Swapping residues in a minibinder against CGI121

The target was the EKC/KEOPS complex subunit CGI121 from Nectriaceae.

Target sequence: MALETVSLEHLPNSHKVYFALFRDVQNAAFLHQQLLARNPQFEYAFIDASVVVSRIQLLSAVFKATSTAVNGALRTPNIHSEIVCAMSSSNNIADAYRRYGISPSTKDLIVVKVTFPGEDGVEPLTHDQIWEHLKTNVEGEALSITDDQISTTTDVPKVRKYYKLNGLKWMDDIQDEKVKQKEIESLVIGAMALRGV

Starting binder sequence: GDDDAEDLKRALQDLKRSARRAFRRARRDKGKAREAIRRVKRDALALLAALLRQASDGDDSESEAEAVEMIMDTLEEIRRRLKEVLSSDDD

Co-folded model of the target and the binder:
Amino acid sequence: MALETVSLEHLPNSHKVYFALFRDVQNAAFLHQQLLARNPQFEYAFIDASVVVSRIQLLSAVFKATSTAVNGALRTPNIHSEIVCAMSSSNNIADAYRRYGISPSTKDLIVVKVTFPGEDGVEPLTHDQIWEHLKTNVEGEALSITDDQISTTTDVPKVRKYYKLNGLKWMDDIQDEKVKQKEIESLVIGAMALRGV
Amino acid sequence: GDDDAEDLKRALQDLKRSARRAFRRARRDKGKAREAIRRVKRDALALLAALLRQASDGDDSESEAEAVEMIMDTLEEIRRRLKEVLSSDDD
């Protein structure tokens, strides 16, 4: 199943998270333009997959943005733009969009949609409605979003640069790539979680 | 397993203890509070490492999400209070 559903248990019961990985996306410029135009049909978190190291990193950003929304503390227009900002270790919103969001040059894309009851009782989008819209509009190979598939699209040098993980001799000395990857993941999530401290 | 769950619980307790120490230090001597806050960040990373080891051993995505939620809530509360303490130095 290319579009995966996850429920967030510690938030209002109605929040659902959908995410998928698209590889070799041919129309990133079109998708990016829909965000710039603020097209409400394209309200997704479009995340450049090259800066993502794991499912848990994604879930951490989603939970942080959703919790912020529930507490009325959004720094950006909606929960989906907040997810992109939650990927960042910095409070600079423009930098977060530039580093972690889709650009015209994005090759591999992670898409996140969060649904919740509207204030006016409007029914939230369903899995199938979200999937059909993504299938129609994202020109790329849809993959199950797993840590193995994510690892094929991660640009580790870029991740280390953005999260300021360069120059850590102890990390550079790790020989087991799986161990090194878990250390990177931990430092990335920590930088996201403790942003501004 | 049960050893991983015990490790996670211990790491969470250590983080909470470090955070309480940092808050007490901030009320008394803000210069020393910064040193204690660096310890809180180190303990937060240990907690995340324990979570990631536990999540890698389990394949249950609902358990994964629950663990993420618990830890991110704890870290956000700590982050918010630390930022308040650090900002009050400027006042």

All structures and binding effects here are computed predictions that only experiments could confirm.

The first step set L45D, E64Q and M72F against the starting sequence, and the predicted advantage went to the starting sequence by a wide margin. The variant had no reliable pose. Originally, L45 lay against target G190, E64 formed a salt bridge with target R55, and M72 rested among target S60, F63, K64 and A193. Burying an acid, losing the bridge or crowding in a rigid ring could each have done the damage.

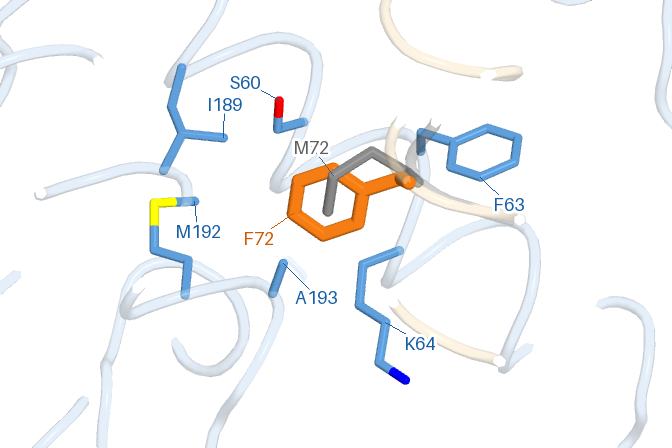
M72F near target S60, F63, K64 and A193, with the old side chain in gray, the new one in orange and target residues in blue. The close-ups each come from a single predicted structure, whose polar contacts are dashed; some don't hold up in repeat predictions, and the text doesn't count them.

Given E62Q, the binder was predicted to bind better. E62, in helix 3, had made no lasting contact, whereas Q62 packed against target S7 and hydrogen-bonded to its backbone. Binder S61 gained hydrogen bonds to target E4 and R55, and binder A65 reached target V6, though binder S56 lost its bond to target K182. Removing a negative charge near target E9 may have let this end of the helix settle. The variant became the parent sequence.

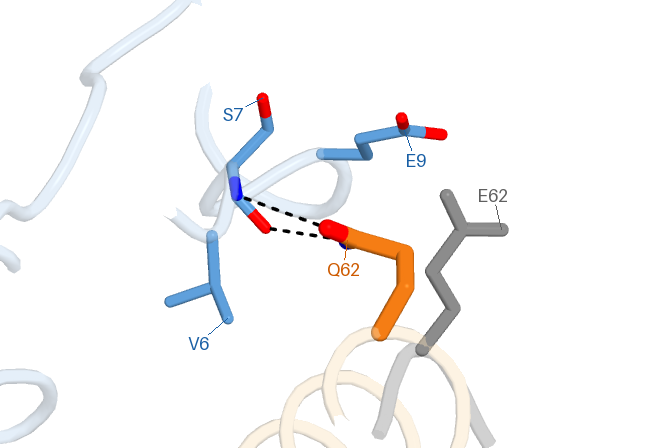
E62Q beside target V6, S7 and E9.

Once S61G, Q62F and A65N were introduced, the modelled interaction weakened sharply. G61 lost serine's hydrogen bonds to target E4 and R55, and F62 lost its hold on target S7. N65 bonded to that same S7 backbone but gave up the packing on target V6. Glycine may also have loosened the helix, though the three effects could not be separated. The parent sequence stayed.

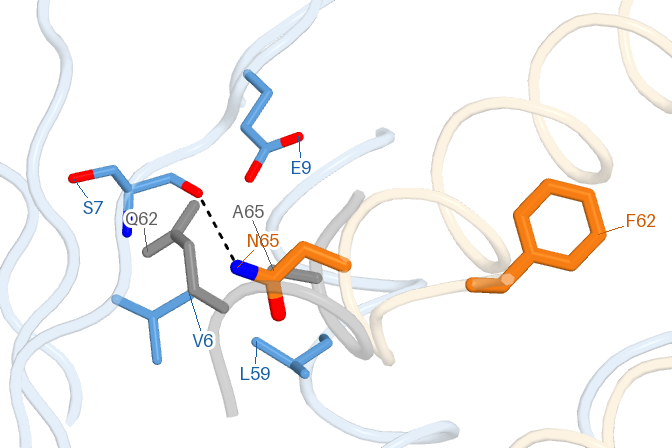
A65N and Q62F with target V6, S7, E9 and L59.

Comparing L52A, S56R and E69Q together with the parent sequence gave the parent a large predicted advantage. No trustworthy pose emerged. In the parent, L52 of helix 2 lay across target I56, E185, S186 and I189, while S56 only grazed target K182. E69 packed on target L8, H10 and F63 and bonded to the backbone of target E9 and H10. Disturbing both helices at once may have been too much.

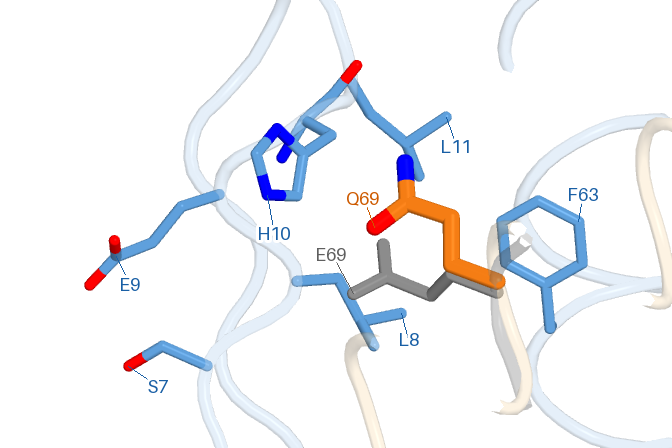
E69Q beside target residues S7 to L11 and F63.

With L45V, R53E and S56R, all in helix 2, the binder was expected to bind more tightly. The smaller V45 packed on target L187 instead of G190 and L194. Position 53 traded a salt bridge with target E183 for one with target K182, and R56 bridged to target E185 while packing on target I56. The new charges plausibly suited this mixed patch, although no swap was tested alone. All three were carried forward, so S56R was clearly tolerable in this company.

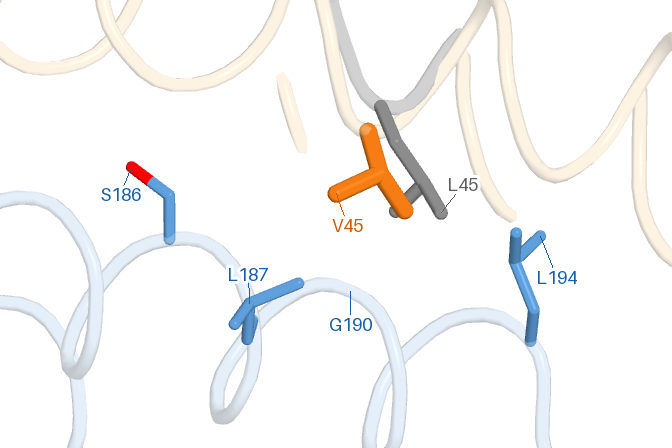
L45V against target S186, L187, G190 and L194.

After E66A went in, the computed interaction was essentially unchanged. E66 had pressed against target E9, acid against acid, while A66 only brushed target E9 and H10. Binder Q62 gained contacts with target V6 and E9, and binder L52 lost target S186. Relieving the apparent repulsion brought no clear benefit, so the swap was left out.

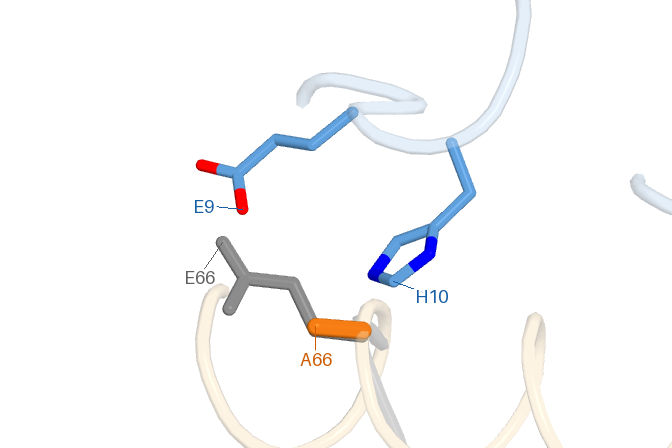
E66A next to target E9 and H10.

E69M against the parent sequence was a predicted tie. Methionine kept the packing on target H10 and F63 but lost target L8 and the backbone hydrogen bonds to target E9 and H10. Those bonds seemed to be worth little, perhaps because water competes well for them at an interface edge. The parent kept E69.

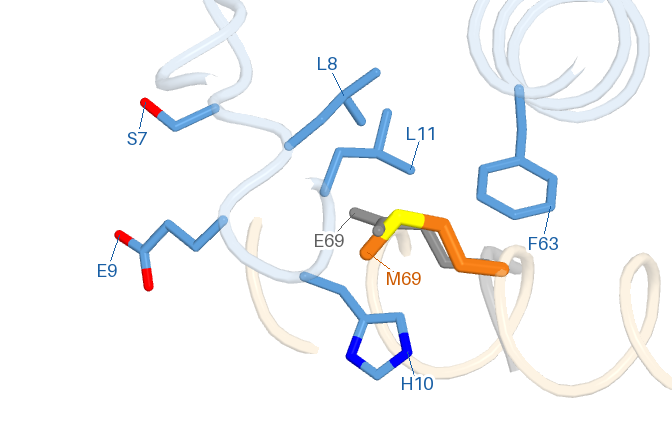
E69M with target residues S7 to L11 and F63.

Given Q54L, M70V and K83L, the binder was predicted to bind worse. Position 54 had no regular target contact either way, and L83 packed on target V197 as lysine had. The shorter V70 largely withdrew from target H10, and binder V45 lost target L187. That lost packing, or valine's poor fit to a helix, might explain the decline. None of the swaps was kept.

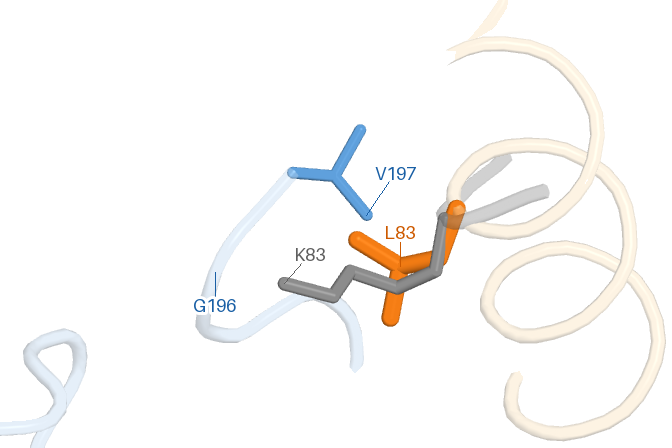
K83L near target G196 and V197.

Once E69R was introduced, the modelled interaction held about steady. Like methionine, arginine packed on target H10 and F63 without the backbone bonds. Binder A65 shifted from target V6 to L59, and binder S61 lost its hydrogen bonds. With even a charge reversal tolerated, position 69 appeared to supply packing more than a particular charge. The parent sequence was retained.

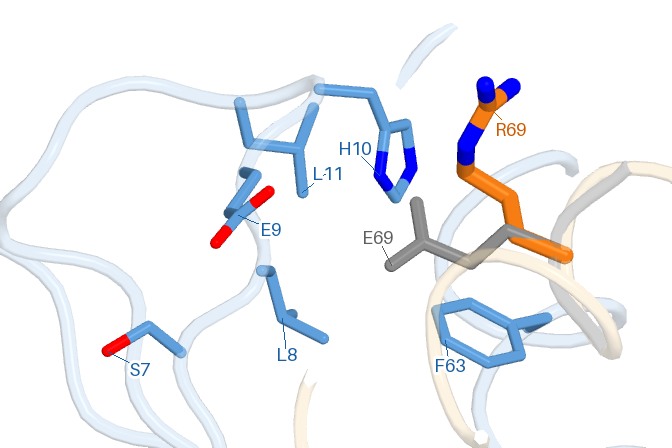
E69R alongside target residues S7 to L11 and F63.

K83R versus the parent sequence came out level in the prediction. Near the end of helix 3, arginine preserved the packing on target V197 and added a hydrogen bond to the backbone of target G196. A bond to the target's probably mobile tail may buy little, and K83 stayed.

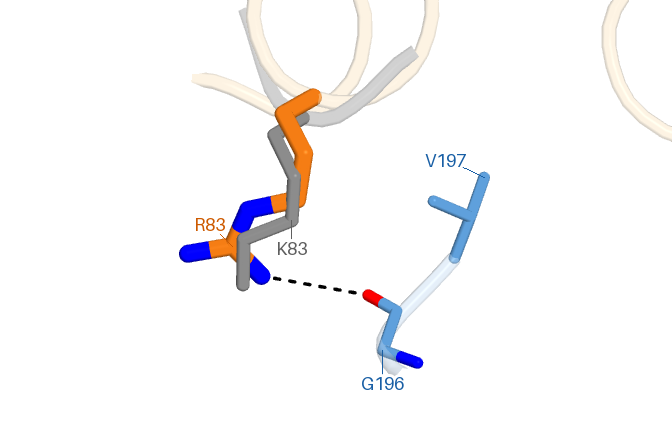
K83R beside target G196 and V197.

When the binder carried L48I and E66A, its predicted binding improved. I48 touched target S186 and I189 just as leucine had, and A66 again avoided close contact with target E9. Binder V45 gained target S186, while binder L52 gained target I56 and lost I189. Since E66A alone had tied with this same parent, the gain pointed to L48I, alone or in concert with it. The contacts did not show why, though isoleucine's branching may have seated helix 2 better. Both swaps entered the parent sequence.

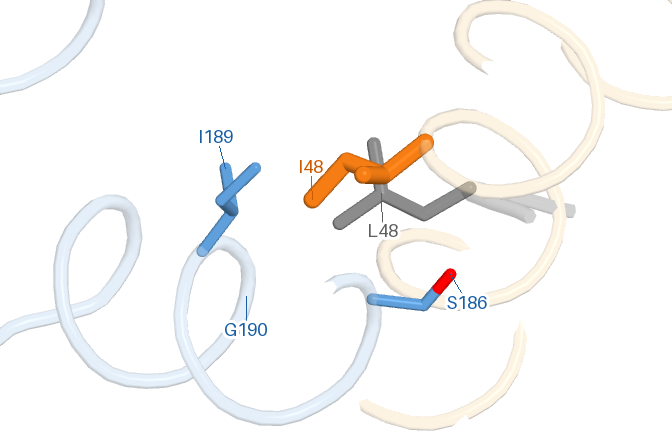
L48I against target S186, I189 and G190.

With Q62Y and L82M introduced, the computed interaction stayed much the same. Y62 gave up the contact with target S7, and binder S61 lost its bonds to target E4 and R55. Meanwhile M82 added target L194 to its packing on V197, and binder R56 bridged to target D147 and E185. Either gains offset losses, or the earlier benefit at position 62 owed more to removing the acid than to glutamine's hydrogen bond. Neither swap was adopted.

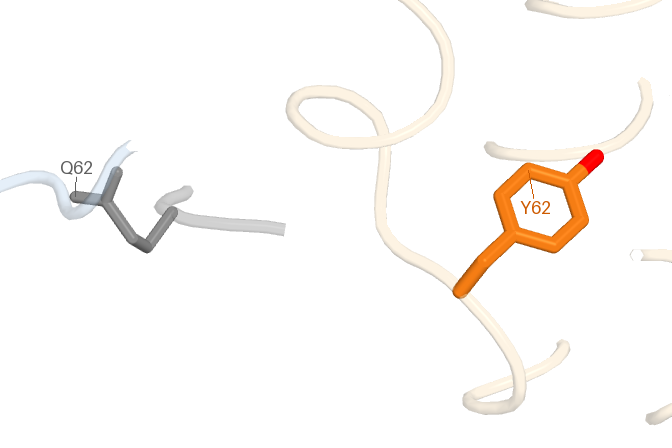
Q62Y, with the old binder overlaid on the new pose and no target residue near enough to draw.

Set against the parent sequence, L52A, K83L and L86K produced a predicted draw. A52 scarcely reached target I56 and E185, but neighbouring binder L51 now packed on target I56. L83 lay against target G196 and V197, and K86 bonded to the G196 backbone and packed on V197. These additions may have covered for the missing leucine. L52A and K83L, each previously in a losing set, were thus tolerable here, but the parent was unchanged.

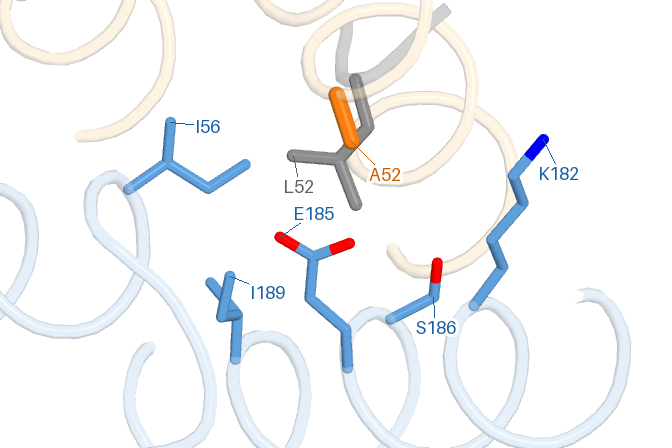
L52A facing target I56, K182, E185, S186 and I189.

Given D2E, the binder was expected to bind no differently. Position 2, at the start of helix 1, made no steady target contact with either acid. The salt bridge from binder E53 to target K182 disappeared, a distant change with no evident cause or cost. D2 remained.

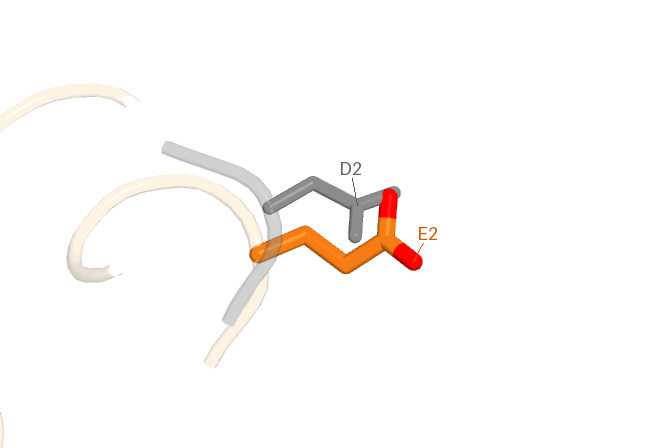
D2E, with no target residue close enough to be shown.

Once K41L, E64F and A65F were in place, the modelled interaction became far weaker, and no dependable pose was found. K41 had packed on target L194 and hydrogen-bonded to the backbone of target V197, a bond leucine's side chain cannot make. F64 could not replace the salt bridge to target R55, and a ring at 65 may have been too bulky beside target V6. All three were discarded.

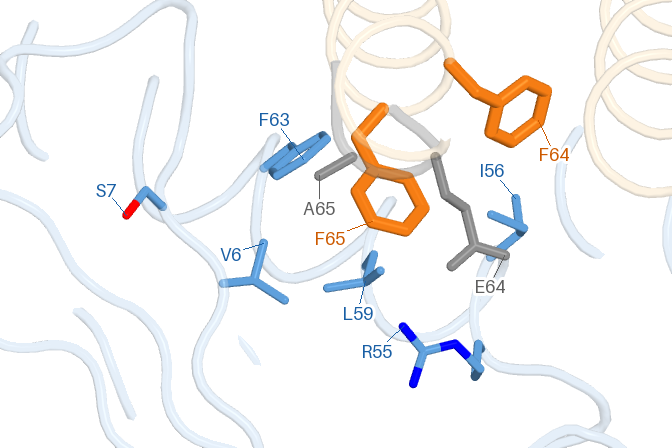
A65F and E64F among target V6, S7, R55, I56, L59 and F63.

R56W against the parent sequence was another predicted tie. In this parent, R56 lay against target K182, an awkward pairing of positive charges. Tryptophan removed that pairing but found no stable contact of its own, while binder L51 reached target I56 and the backbone of binder L52 bonded to target K182. Position 56 looked like a forgiving rim site, and arginine stayed.

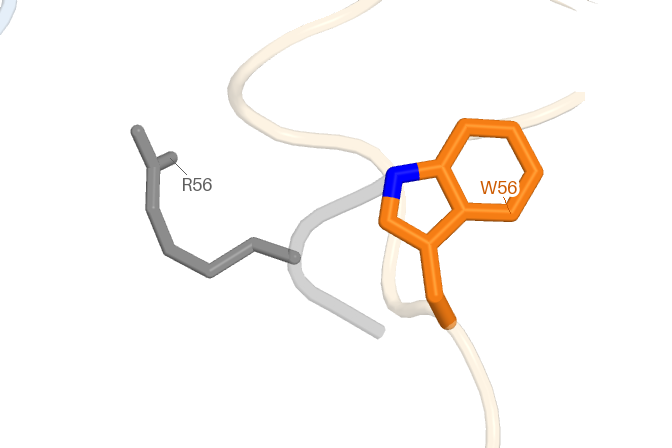
R56W, with the old binder superposed on the new pose and no target residue within drawing range.

With A65I, E69D and D73M, the binder was predicted to bind more strongly. I65 offered a larger hydrophobic side chain to target V6. D69 kept the packing on target H10 and F63, though it lost the backbone bonds and sat near the like-charged target E9. M73 only skimmed target F63, where aspartate had packed. Binder L52 regained target I189 and binder R56 bridged to target E185, while the hydrogen bonds from binder S61 and Q62 vanished. Better nonpolar packing was a plausible cause, but no swap could be credited individually. This became the parent sequence.

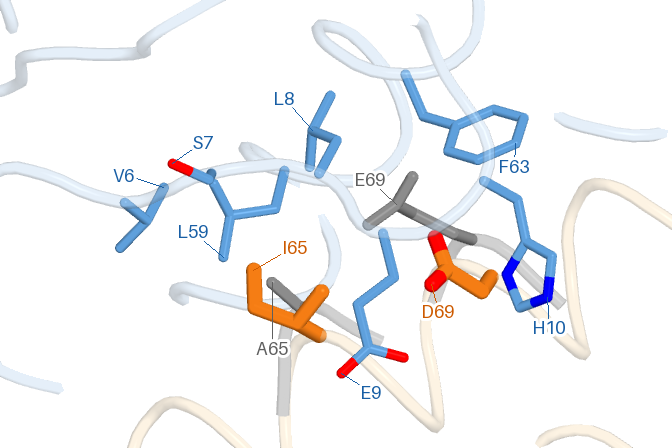
E69D and A65I beside target residues V6 to H10, L59 and F63.

After R56E, E64K and R79M were introduced, the computed interaction weakened greatly. E56 lost the salt bridge to target E185. K64 lost the bridge to target R55 and hardly touched target I56. M79 no longer set a positive charge near target K64 and still packed on target L194 and V197, but let go of R195. Both charge reversals replaced attraction with potential repulsion, the likeliest explanation, and the parent sequence stood.

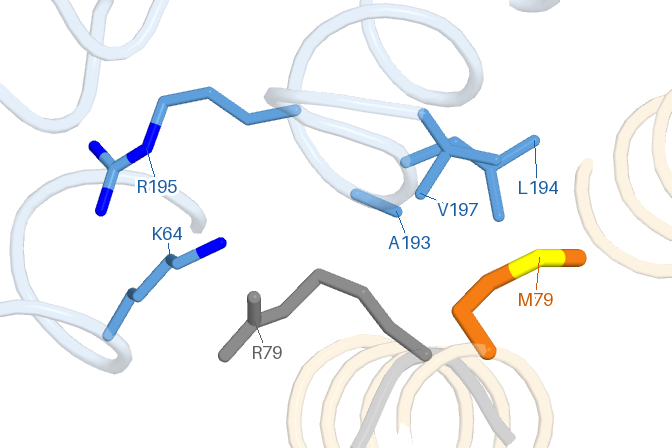
R79M with target K64, A193, L194, R195 and V197.

The best design overall therefore carried L45V, L48I, R53E, S56R, E62Q, A65I, E66A, E69D and D73M. It had a confidently modelled interface and was predicted to bind far better than the starting binder.

Final binder sequence: GDDDAEDLKRALQDLKRSARRAFRRARRDKGKAREAIRRVKRDAVALIAALLEQARDGDDSQSEIAAVDMIMMTLEEIRRRLKEVLSSDDD

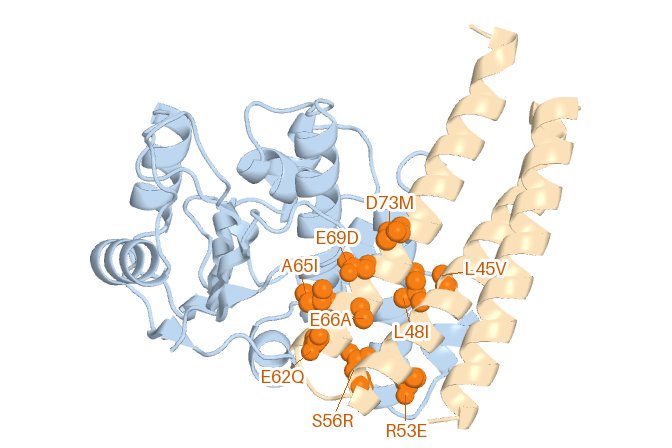
The whole final complex, with the target in pale blue, the binder in pale orange and side chains that differ from the start as orange spheres.

Taken together, the predictions favored a hydrophobic face built from helices 2 and 3. Binder V45, I48, L52 and I71 covered the target's E185 to I189 stretch, with L52 also reaching target I56. Binder V68, M72 and L75 covered target I56, L59, S60, F63 and A193, and I65 sat on target V6. Aliphatic side chains suited these positions, whereas an acid at 45 or phenylalanine at 65 or 72 appeared only in strongly disfavored combinations.

Around that face, the models favored complementary charges: binder E64 with target R55, E76 with target K64, E53 with target K182 and R56 with target E185. E64 looked most worth preserving, since every variant that replaced it was predicted to be far worse, although it was never changed alone. Binder K41, R79, L82 and K83 held the target's tail at V197, where an extra hydrogen bond nearby brought no predicted gain. Position 62 was better neutral than acidic, and position 69 accepted varied side chains that reached target H10 and F63. The predictions argued against combining bulky rings or buried charges with lost salt bridges, and against giving binder 56 and 64 the same charges as their target partners.